A nanobody against Streptomyces RacP

The target was RacP, a protein from Streptomyces, in a sequence that may represent a single domain.

Target sequence: MARKRSPAAERHAELIQIALLEAAPSGLPFKRLMGACELSQYQTRSGLTALRDLAAQKGWPPLLWTRERGYHFCASEIELEEWERAWVSEKLTQFKRMITGTLAPHLALFPRSRWANYLNTQIEAVKATLEMAASQSG

Starting nanobody: ELQLVESGGGLVQAGGSLTVSCAASGFKLKAYIMGWSRQAPGKERELVAYIILESHKKYEDTVKGRFTISRDNAKNTLYLQMNSLKPEDTAMYYCARLRGFNLSVDYWGQGTQVTVSG

The predicted pose of the binder on its target:
């Protein structure tokens, strides 16, 4: 059964779609998209979520965001791979910060913590897998 | 004022080829999902192809591999190249501007007749 989206979010997704298609092949930063569509921040975020789901359902080019281009539909395999590699790299940085900032101090204070020891084992395995992905040159 | 004007229809023998065109005015084609629908005698209109962005094209199964949708943004014109035509392709062909999740039609053109004799 198809999941329903609010009618308002669907209308906002349509406005965003039009703005992004008109700007193609360029993209729009979030603030420019808000202005172009005359939407609030909440309406724009909700519409973007709905549009991402629509694009996936229809098999359209994925809706991406990058610092350089803002929001855009992407059909370039090279750019998709670059986006995915950057995503992996960002997640590795987040794992590293969580470990050094929270988990390692937790274990220093409470070396016998069942949760912290369990999580550390699981996080090390995930991190190793992502490190292998991040080191692939292409 | 928004207008969609089709042209290029005609009579063609089975196995032949034909390209129909749709000139758009009042809006930029590139900003919209554009498509071609057809209506055969005694049948409902059916969407046979649509295009989003320059390179992303979708086709109804019965025309896949035979029809090609394209557009020229500089001329603001949509095309449908039809190859290996069959008598069952006989229909009025309509240019359509599409919107929403259900790909409903915002605007129709007036249509151009394609007749395939066998």
């Amino acid at each position: 059964m198809a999941r329903k989206r609010s009618p308002a979010a669907e209308r906002h997704a349509e406005l965003i779609q039009i703005a992004l298609l008109e700007a193609a092949p360029s993209g729009l930063p979030f603030k420019r998209l808000m202005g172009a569509c005359e939407l609030s921040q909440y309406q724009t975020r909700s519409g973007l979520t709905a549009l991402r789901d629509l694009a996936a359902q229809k098999g359209w080019p994925p809706l991406l965001w990058t610092r350089e281009r803002g929001y855009h539909f992407c059909a370039s395999e090279i750019e998709l791979e670059e986006w995915e590699r950057a995503w992996v790299s960002e997640k590795l940085t987040q794992f590293k910060r969580m470990i050094t900032g929270t988990l390692a101090p937790h274990l220093a204070l409470f070396p016998r913590s069942r949760w912290a020891n369990y999580l550390n084992t699981q996080i090390e395995a995930v991190k190793a897998t992502l490190e292998m992905a991040a080191s692939q040159s292409g | 004022e928004l207008q969609l004007v089709e042209s290029g229809g005609g009579l063609v023998q089975a196995g032949g080829s034909l390209t129909v065109s749709c000139a758009a005015s009042g809006f930029k084609l590139k900003a919209y999902i554009m498509g071609w629908s057809r209506q055969a005698p005694g049948k409902e209109r059916e969407l046979v192809a649509y295009i989003i962005l320059e390179s992303h094209k979708k086709y109804e199964d019965t025309v896949k591999g035979r029809f090609t949708i394209s557009r020229d943004n500089a001329k603001n014109t949509l095309y449908l190249q039809m190859n290996s035509l069959k008598p069952e392709d006989t229909a009025m062909y309509y240019c359509a501007r599409l919107r929403g999740f259900n790909l409903s039609v915002d605007y129709w053109g007036q249509g151009t007749q394609v007749t395939v004799s066998g």

The site on RacP combined a helical stretch bearing Glu10, Glu14, Gln17, Ile18, Leu21 and Glu22 with a loop bearing Gly59, Trp60 and Pro61. Ala24, Leu54, Lys58 and Phe73 completed this partly acidic, partly hydrophobic surface.

All structures and outcomes here were computed rather than measured, and real binding may differ. Residues are numbered sequentially along each chain, not by an antibody scheme. Each round made swaps in the parent, the best design up to that point.

1. Ile52→Leu and His56→Phe changed the binder's CDR2. Ile52 had rested on target Leu21 and Trp60, while His56 had touched target Trp60 and Pro61 and hydrogen-bonded to the Gly59 backbone. Predicted affinity rose, and both swaps entered the parent. Leu52 kept only the Trp60 contact, Phe56 lay against Gly59, Trp60 and Pro61, and binder Ile33 left target Gln17. A nonpolar ring may have suited this loop well enough to offset the lost hydrogen bond, although neither swap was tested alone.

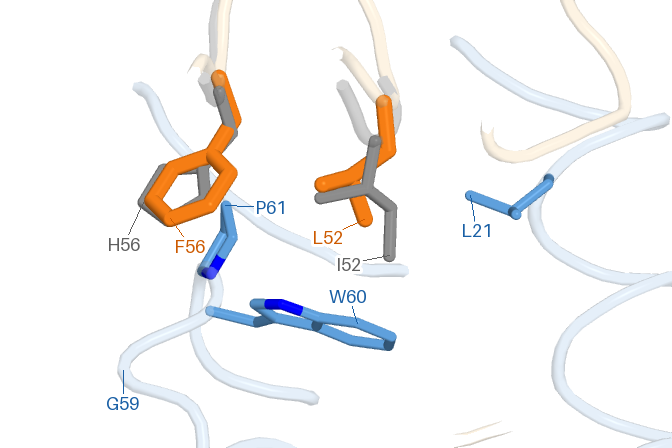
Ile52→Leu and His56→Phe beside target Leu21, Gly59, Trp60 and Pro61, with old side chains gray, new ones orange and target residues blue. Each close-up shows one of several predicted models, with close polar atoms joined by dashes; the text follows the consensus of the predictions, so the two can differ.

2. Phe56→Arg replaced the ring on the target's Gly59–Pro61 loop, and Leu103→Asn replaced a CDR3 residue that grazed target Trp60. The predicted loss was large, and the parent stood. The variant could not be placed reliably, so its contacts were unknown. Two polar side chains may have been poor partners for the nonpolar surface around Trp60.

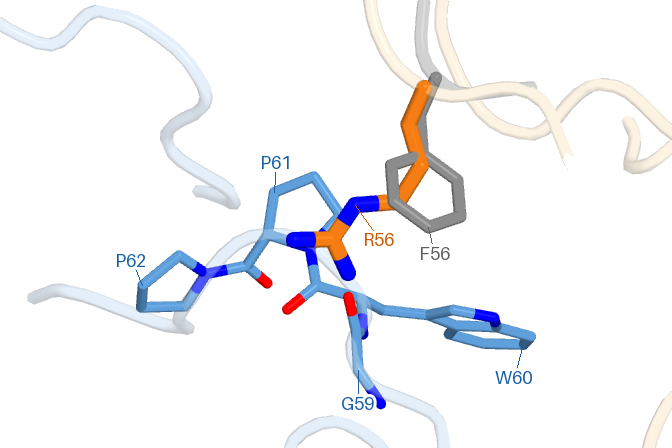
Phe56→Arg laid onto the parent's pose, near target Gly59, Trp60 and Pro61.

3. Ile33→Asp altered a CDR1 contact with target Trp60, and Arg99→Tyr altered the CDR3 residue salt-bridged to target Glu14. Predicted affinity fell sharply, and neither swap was kept. No dependable binding geometry emerged. One plausible cost was stripping water from a carboxylate placed against tryptophan.

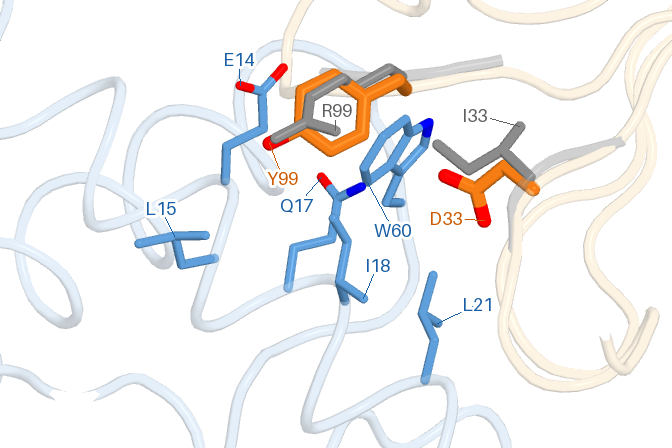
Ile33→Asp and Arg99→Tyr laid onto the parent's pose, near target Glu14, Gln17, Ile18 and Trp60.

4. Ala31→Phe enlarged a CDR1 residue lying against target Glu22, while Arg99→Tyr again replaced the partner of target Glu14. The pair was predicted to be damaging and was dropped. Phe31 still met Glu22, but Tyr99 only brushed Glu14, and binder Tyr32 lost its contact with target Ile18. Extra bulk at position 31 may have displaced its neighbor.

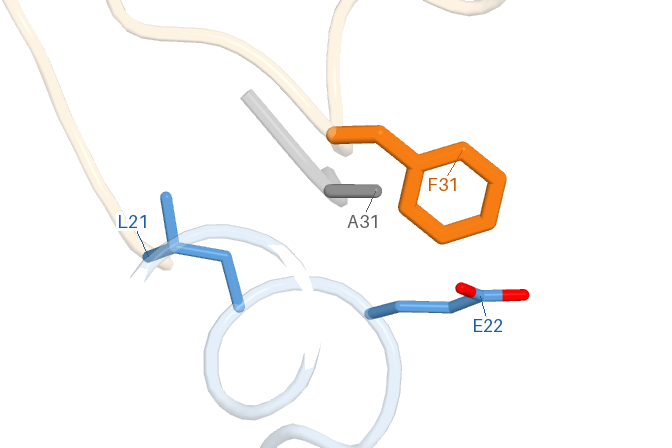
Ala31→Phe beside target Leu21 and Glu22.

5. Tyr50→Phe removed a CDR2 hydroxyl from a residue hydrogen-bonded to target Trp60, and came with Arg99→Tyr at the salt bridge to target Glu14. A predicted loss left the parent in place. Both new rings made only glancing contact with those partners. Binder Leu52 gained target Leu21 and Pro61, and binder Leu103 settled on Trp60, but this packing apparently did not repay the polar contacts given up.

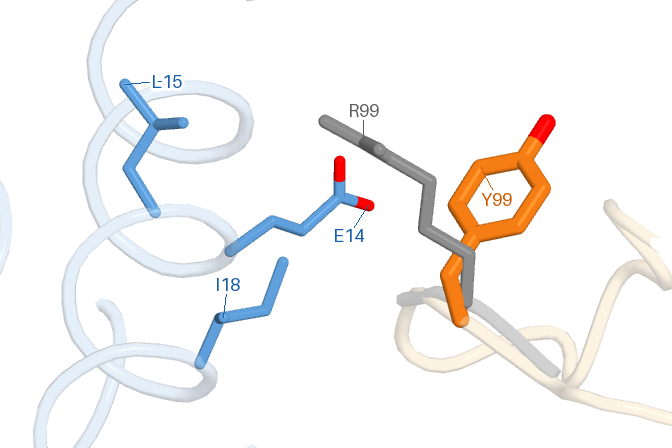
Arg99→Tyr beside target Glu14, Leu15 and Ile18.

6. Ala31→Tyr and Leu52→Trp put aromatic rings where the binder had touched target Glu22 and Trp60, respectively. They were predicted to be severely damaging and were discarded. The arrangement of the complex became uncertain, perhaps because one or both rings exceeded the space available.

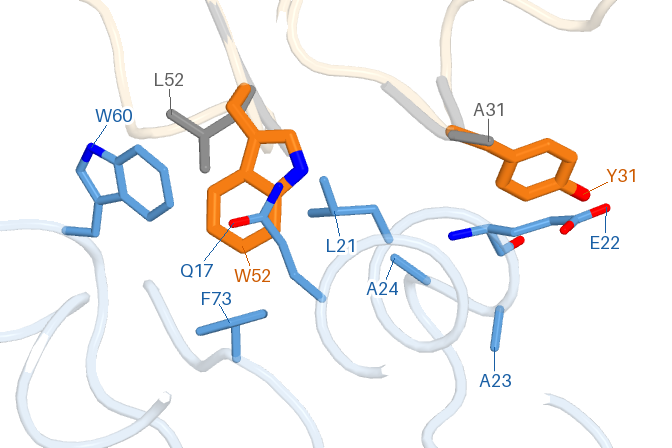
Ala31→Tyr and Leu52→Trp laid onto the parent's pose, near target Leu21, Glu22, Trp60 and Phe73.

7. Ala31→Met and Arg99→Met brought flexible, nonpolar chains to the contact with target Glu22 and the salt bridge with target Glu14. Predicted affinity fell, so the parent remained. Met31 stayed on Glu22, Met99 merely skimmed target Ile18, and binder Tyr32 again came away from Ile18. The resemblance to round 4 suggested crowding at position 31, though position 99 had changed both times.

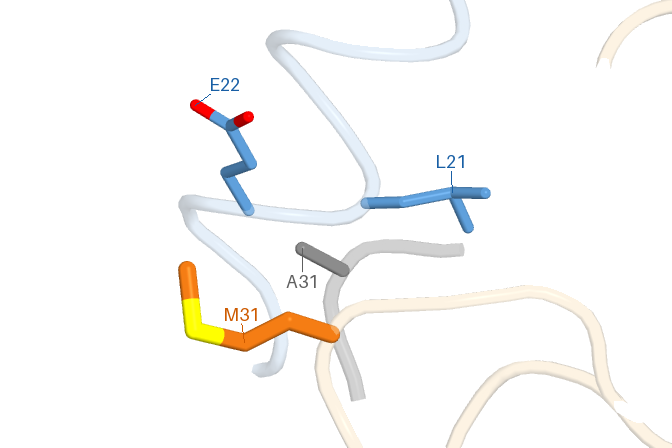
Ala31→Met beside target Leu21 and Glu22.

8. Tyr32→Trp and Leu52→Phe enlarged the binder residues resting on target Ile18 and Trp60, respectively. The result was a predicted loss, and neither was retained. Trp32 kept Ile18, while Phe52 reached target Leu21 and Pro61 as well as Trp60. These broader contacts did not explain the decline.

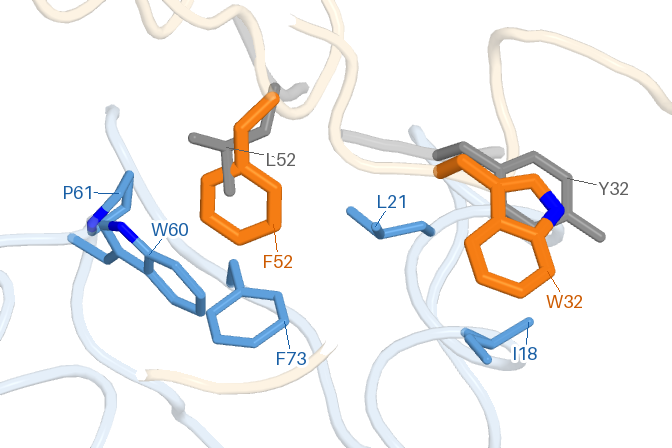
Tyr32→Trp and Leu52→Phe beside target Ile18, Leu21, Trp60 and Pro61.

9. Leu53→Arg changed a CDR2 residue nestled among target Leu21, Pro61 and Phe73, and Arg99→Lys shortened the partner of target Glu14. Predicted affinity dropped steeply, and the parent was kept. No trustworthy complex was obtained. Since lysine preserved the charge at position 99, the likelier cause was arginine entering a hydrophobic patch.

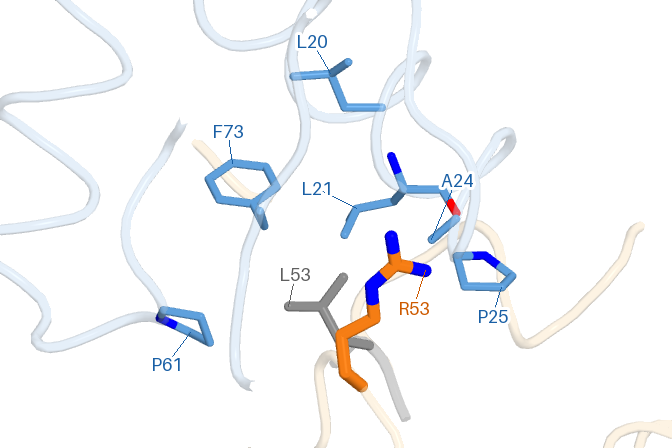
Leu53→Arg laid onto the parent's pose, near target Leu21, Pro61 and Phe73.

10. Lys30→Leu and Tyr50→Leu replaced binder residues hydrogen-bonded to the target's Ala24 backbone and Trp60, respectively. A large predicted loss ruled the pair out. The binder's position was left unresolved. Leucine side chains cannot form hydrogen bonds, so the swaps may have removed links that helped orient CDR1 and CDR2.

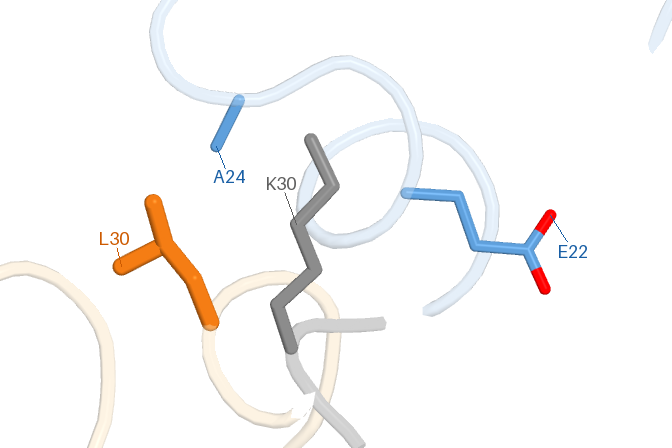
Lys30→Leu beside target Glu22 and Ala24.

11. Ala31→Phe returned at the contact with target Glu22, now with Phe56→Tyr on the target's Gly59–Pro61 loop. This combination was predicted to be highly damaging and was set aside. It gave no reliable contacts to inspect. Phe31 had still allowed a defined complex in round 4, which cast some suspicion on the added hydroxyl at position 56, without isolating it.

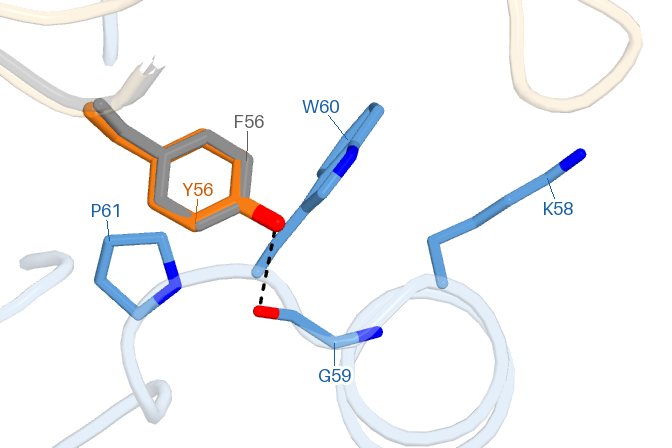
Phe56→Tyr beside target Lys58, Gly59, Trp60 and Pro61.

12. Phe56→His restored the original residue at the target's Gly59–Pro61 loop. Alongside it, Phe101→Trp enlarged a CDR3 residue that had touched target Leu51, Leu54 and Trp60, its backbone hydrogen-bonded to target Lys58. Predicted affinity fell a long way, and the parent was unchanged. The variant found no convincing placement. Histidine had been accommodated in the starting design, so an oversized ring at position 101 may have compounded the removal of Phe56.

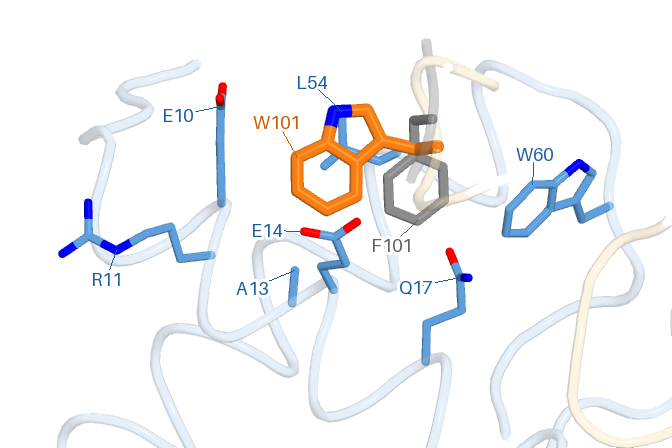
Phe101→Trp beside target Glu10, Glu14, Leu54 and Trp60.

13. Arg99→Asp reversed the charge paired with target Glu14, and Phe101→Val shrank the side chain lying on target Leu51, Leu54 and Trp60. The predicted gain was large, and this variant became the parent. Val101 now touched target Glu10, the backbone of binder Gly100 gained a hydrogen bond to target Gln17, and binder Leu103 met target Lys58. Binder Asp99 and Asp106 both sat near Glu14, which would ordinarily be repulsive, so charge pairing did not explain the gain. CDR3 may instead have settled into a better overall fit, with each swap's share unknown.

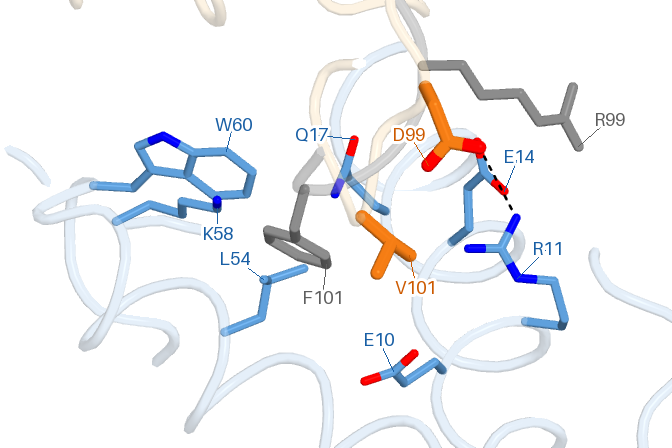
Arg99→Asp and Phe101→Val beside target Glu10, Glu14, Gln17 and Lys58.

14. Tyr32→Pro replaced the ring on target Ile18, and Gly100→Asp added a side chain where the binder's backbone hydrogen-bonded to target Glu14 and Gln17. A heavy predicted loss followed, and both were rejected. No binding mode could be assigned with confidence. Proline may have distorted CDR1, or aspartate may have disturbed a glycine-dependent turn while adding charge beside an acidic helix.

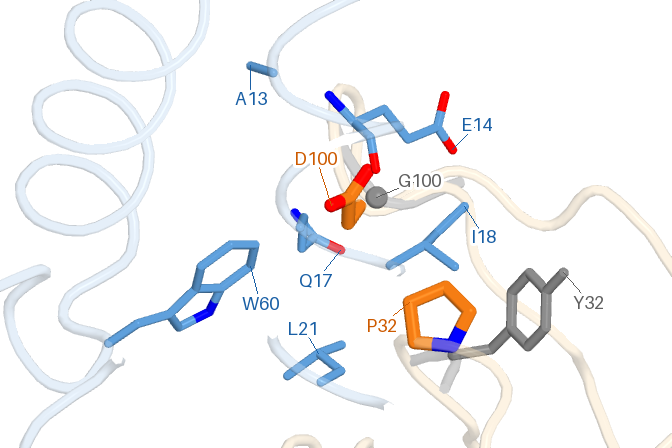
Tyr32→Pro and Gly100→Asp laid onto the parent's pose, near target Glu14, Gln17 and Ile18.

15. Ile33→Gln and Phe56→His made two binder residues more polar, the first on target Trp60 and the second across target Gly59, Trp60 and Pro61. Predicted affinity fell greatly, and the parent carried on. The modelled complex was too uncertain to interpret. As in rounds 2 and 3, reduced hydrophobic cover for Trp60 was a reasonable explanation.

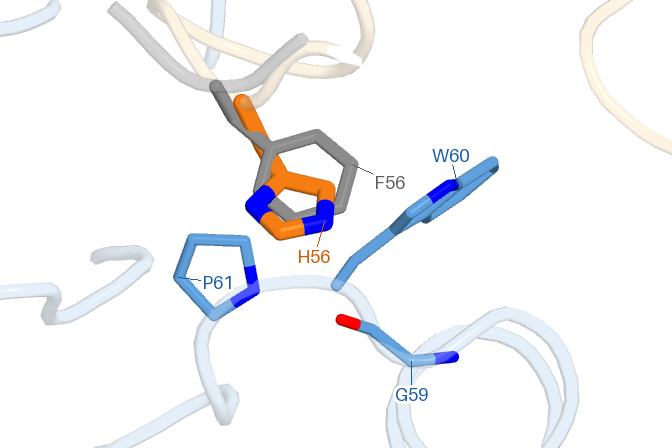
Phe56→His laid onto the parent's pose, near target Gly59, Trp60 and Pro61.

16. Lys28→Arg changed a CDR1 residue salt-bridged to target Glu22, and Leu52→Trp enlarged one of the binder's contacts with target Trp60. The swaps were predicted to be strongly damaging and were not adopted. The binder had no well-defined position. Arginine conserved the charge, whereas Trp52 had also featured in the large loss of round 6, making bulk at position 52 the stronger suspect.

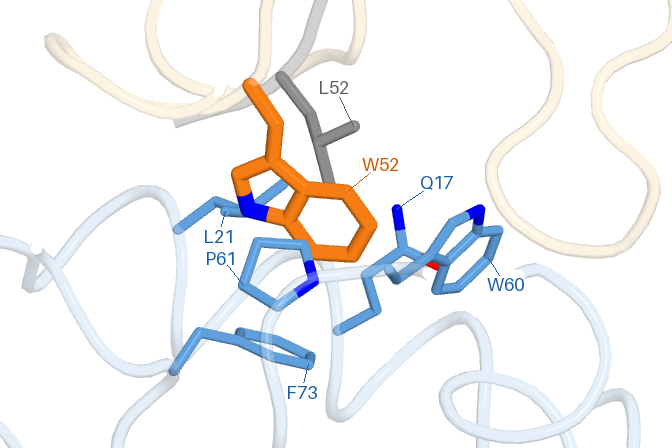
Leu52→Trp beside target Leu21, Trp60, Pro61 and Phe73.

The best design was that of round 13, carrying Ile52→Leu, His56→Phe, Arg99→Asp and Phe101→Val. It showed a large predicted gain over the start, with an interface modelled at moderate confidence.

Final nanobody: ELQLVESGGGLVQAGGSLTVSCAASGFKLKAYIMGWSRQAPGKERELVAYILLESFKKYEDTVKGRFTISRDNAKNTLYLQMNSLKPEDTAMYYCARLDGVNLSVDYWGQGTQVTVSG

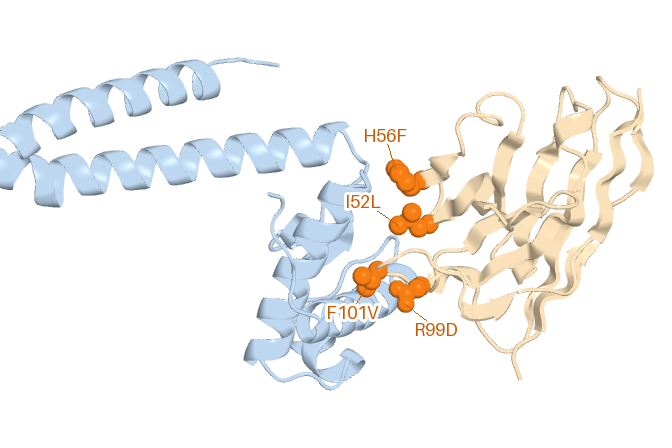
The final complex, with the target pale blue, the binder pale orange and the side chains that differ from the start as orange spheres.

The predictions favored a binder that surrounded target Trp60 with closely fitted, largely nonpolar side chains: Ile33, Leu52 and Phe56, with Tyr50 supplying a hydrogen bond. Binder Leu53 covered target Leu21, Pro61 and Phe73. In CDR1, the favored pattern was Lys28 paired with target Glu22, Lys30 bonded to the target backbone at Glu22 and Ala24, a small residue at position 31, and Tyr32 on target Ile18. In CDR3, it was Asp99 together with the compact Val101, with Gly100 making backbone hydrogen bonds to the target helix and Leu103 resting on target Lys58. That arrangement was preferred even to one with a salt bridge to target Glu14.

The predictions disfavored designs with bulk at binder position 31, aromatic rings at 52, polar or charged residues at 33, 53 or 56, or no hydrogen-bonding side chain at 30 or 50. Because all swaps came in pairs, these preferences for individual positions remained inferences.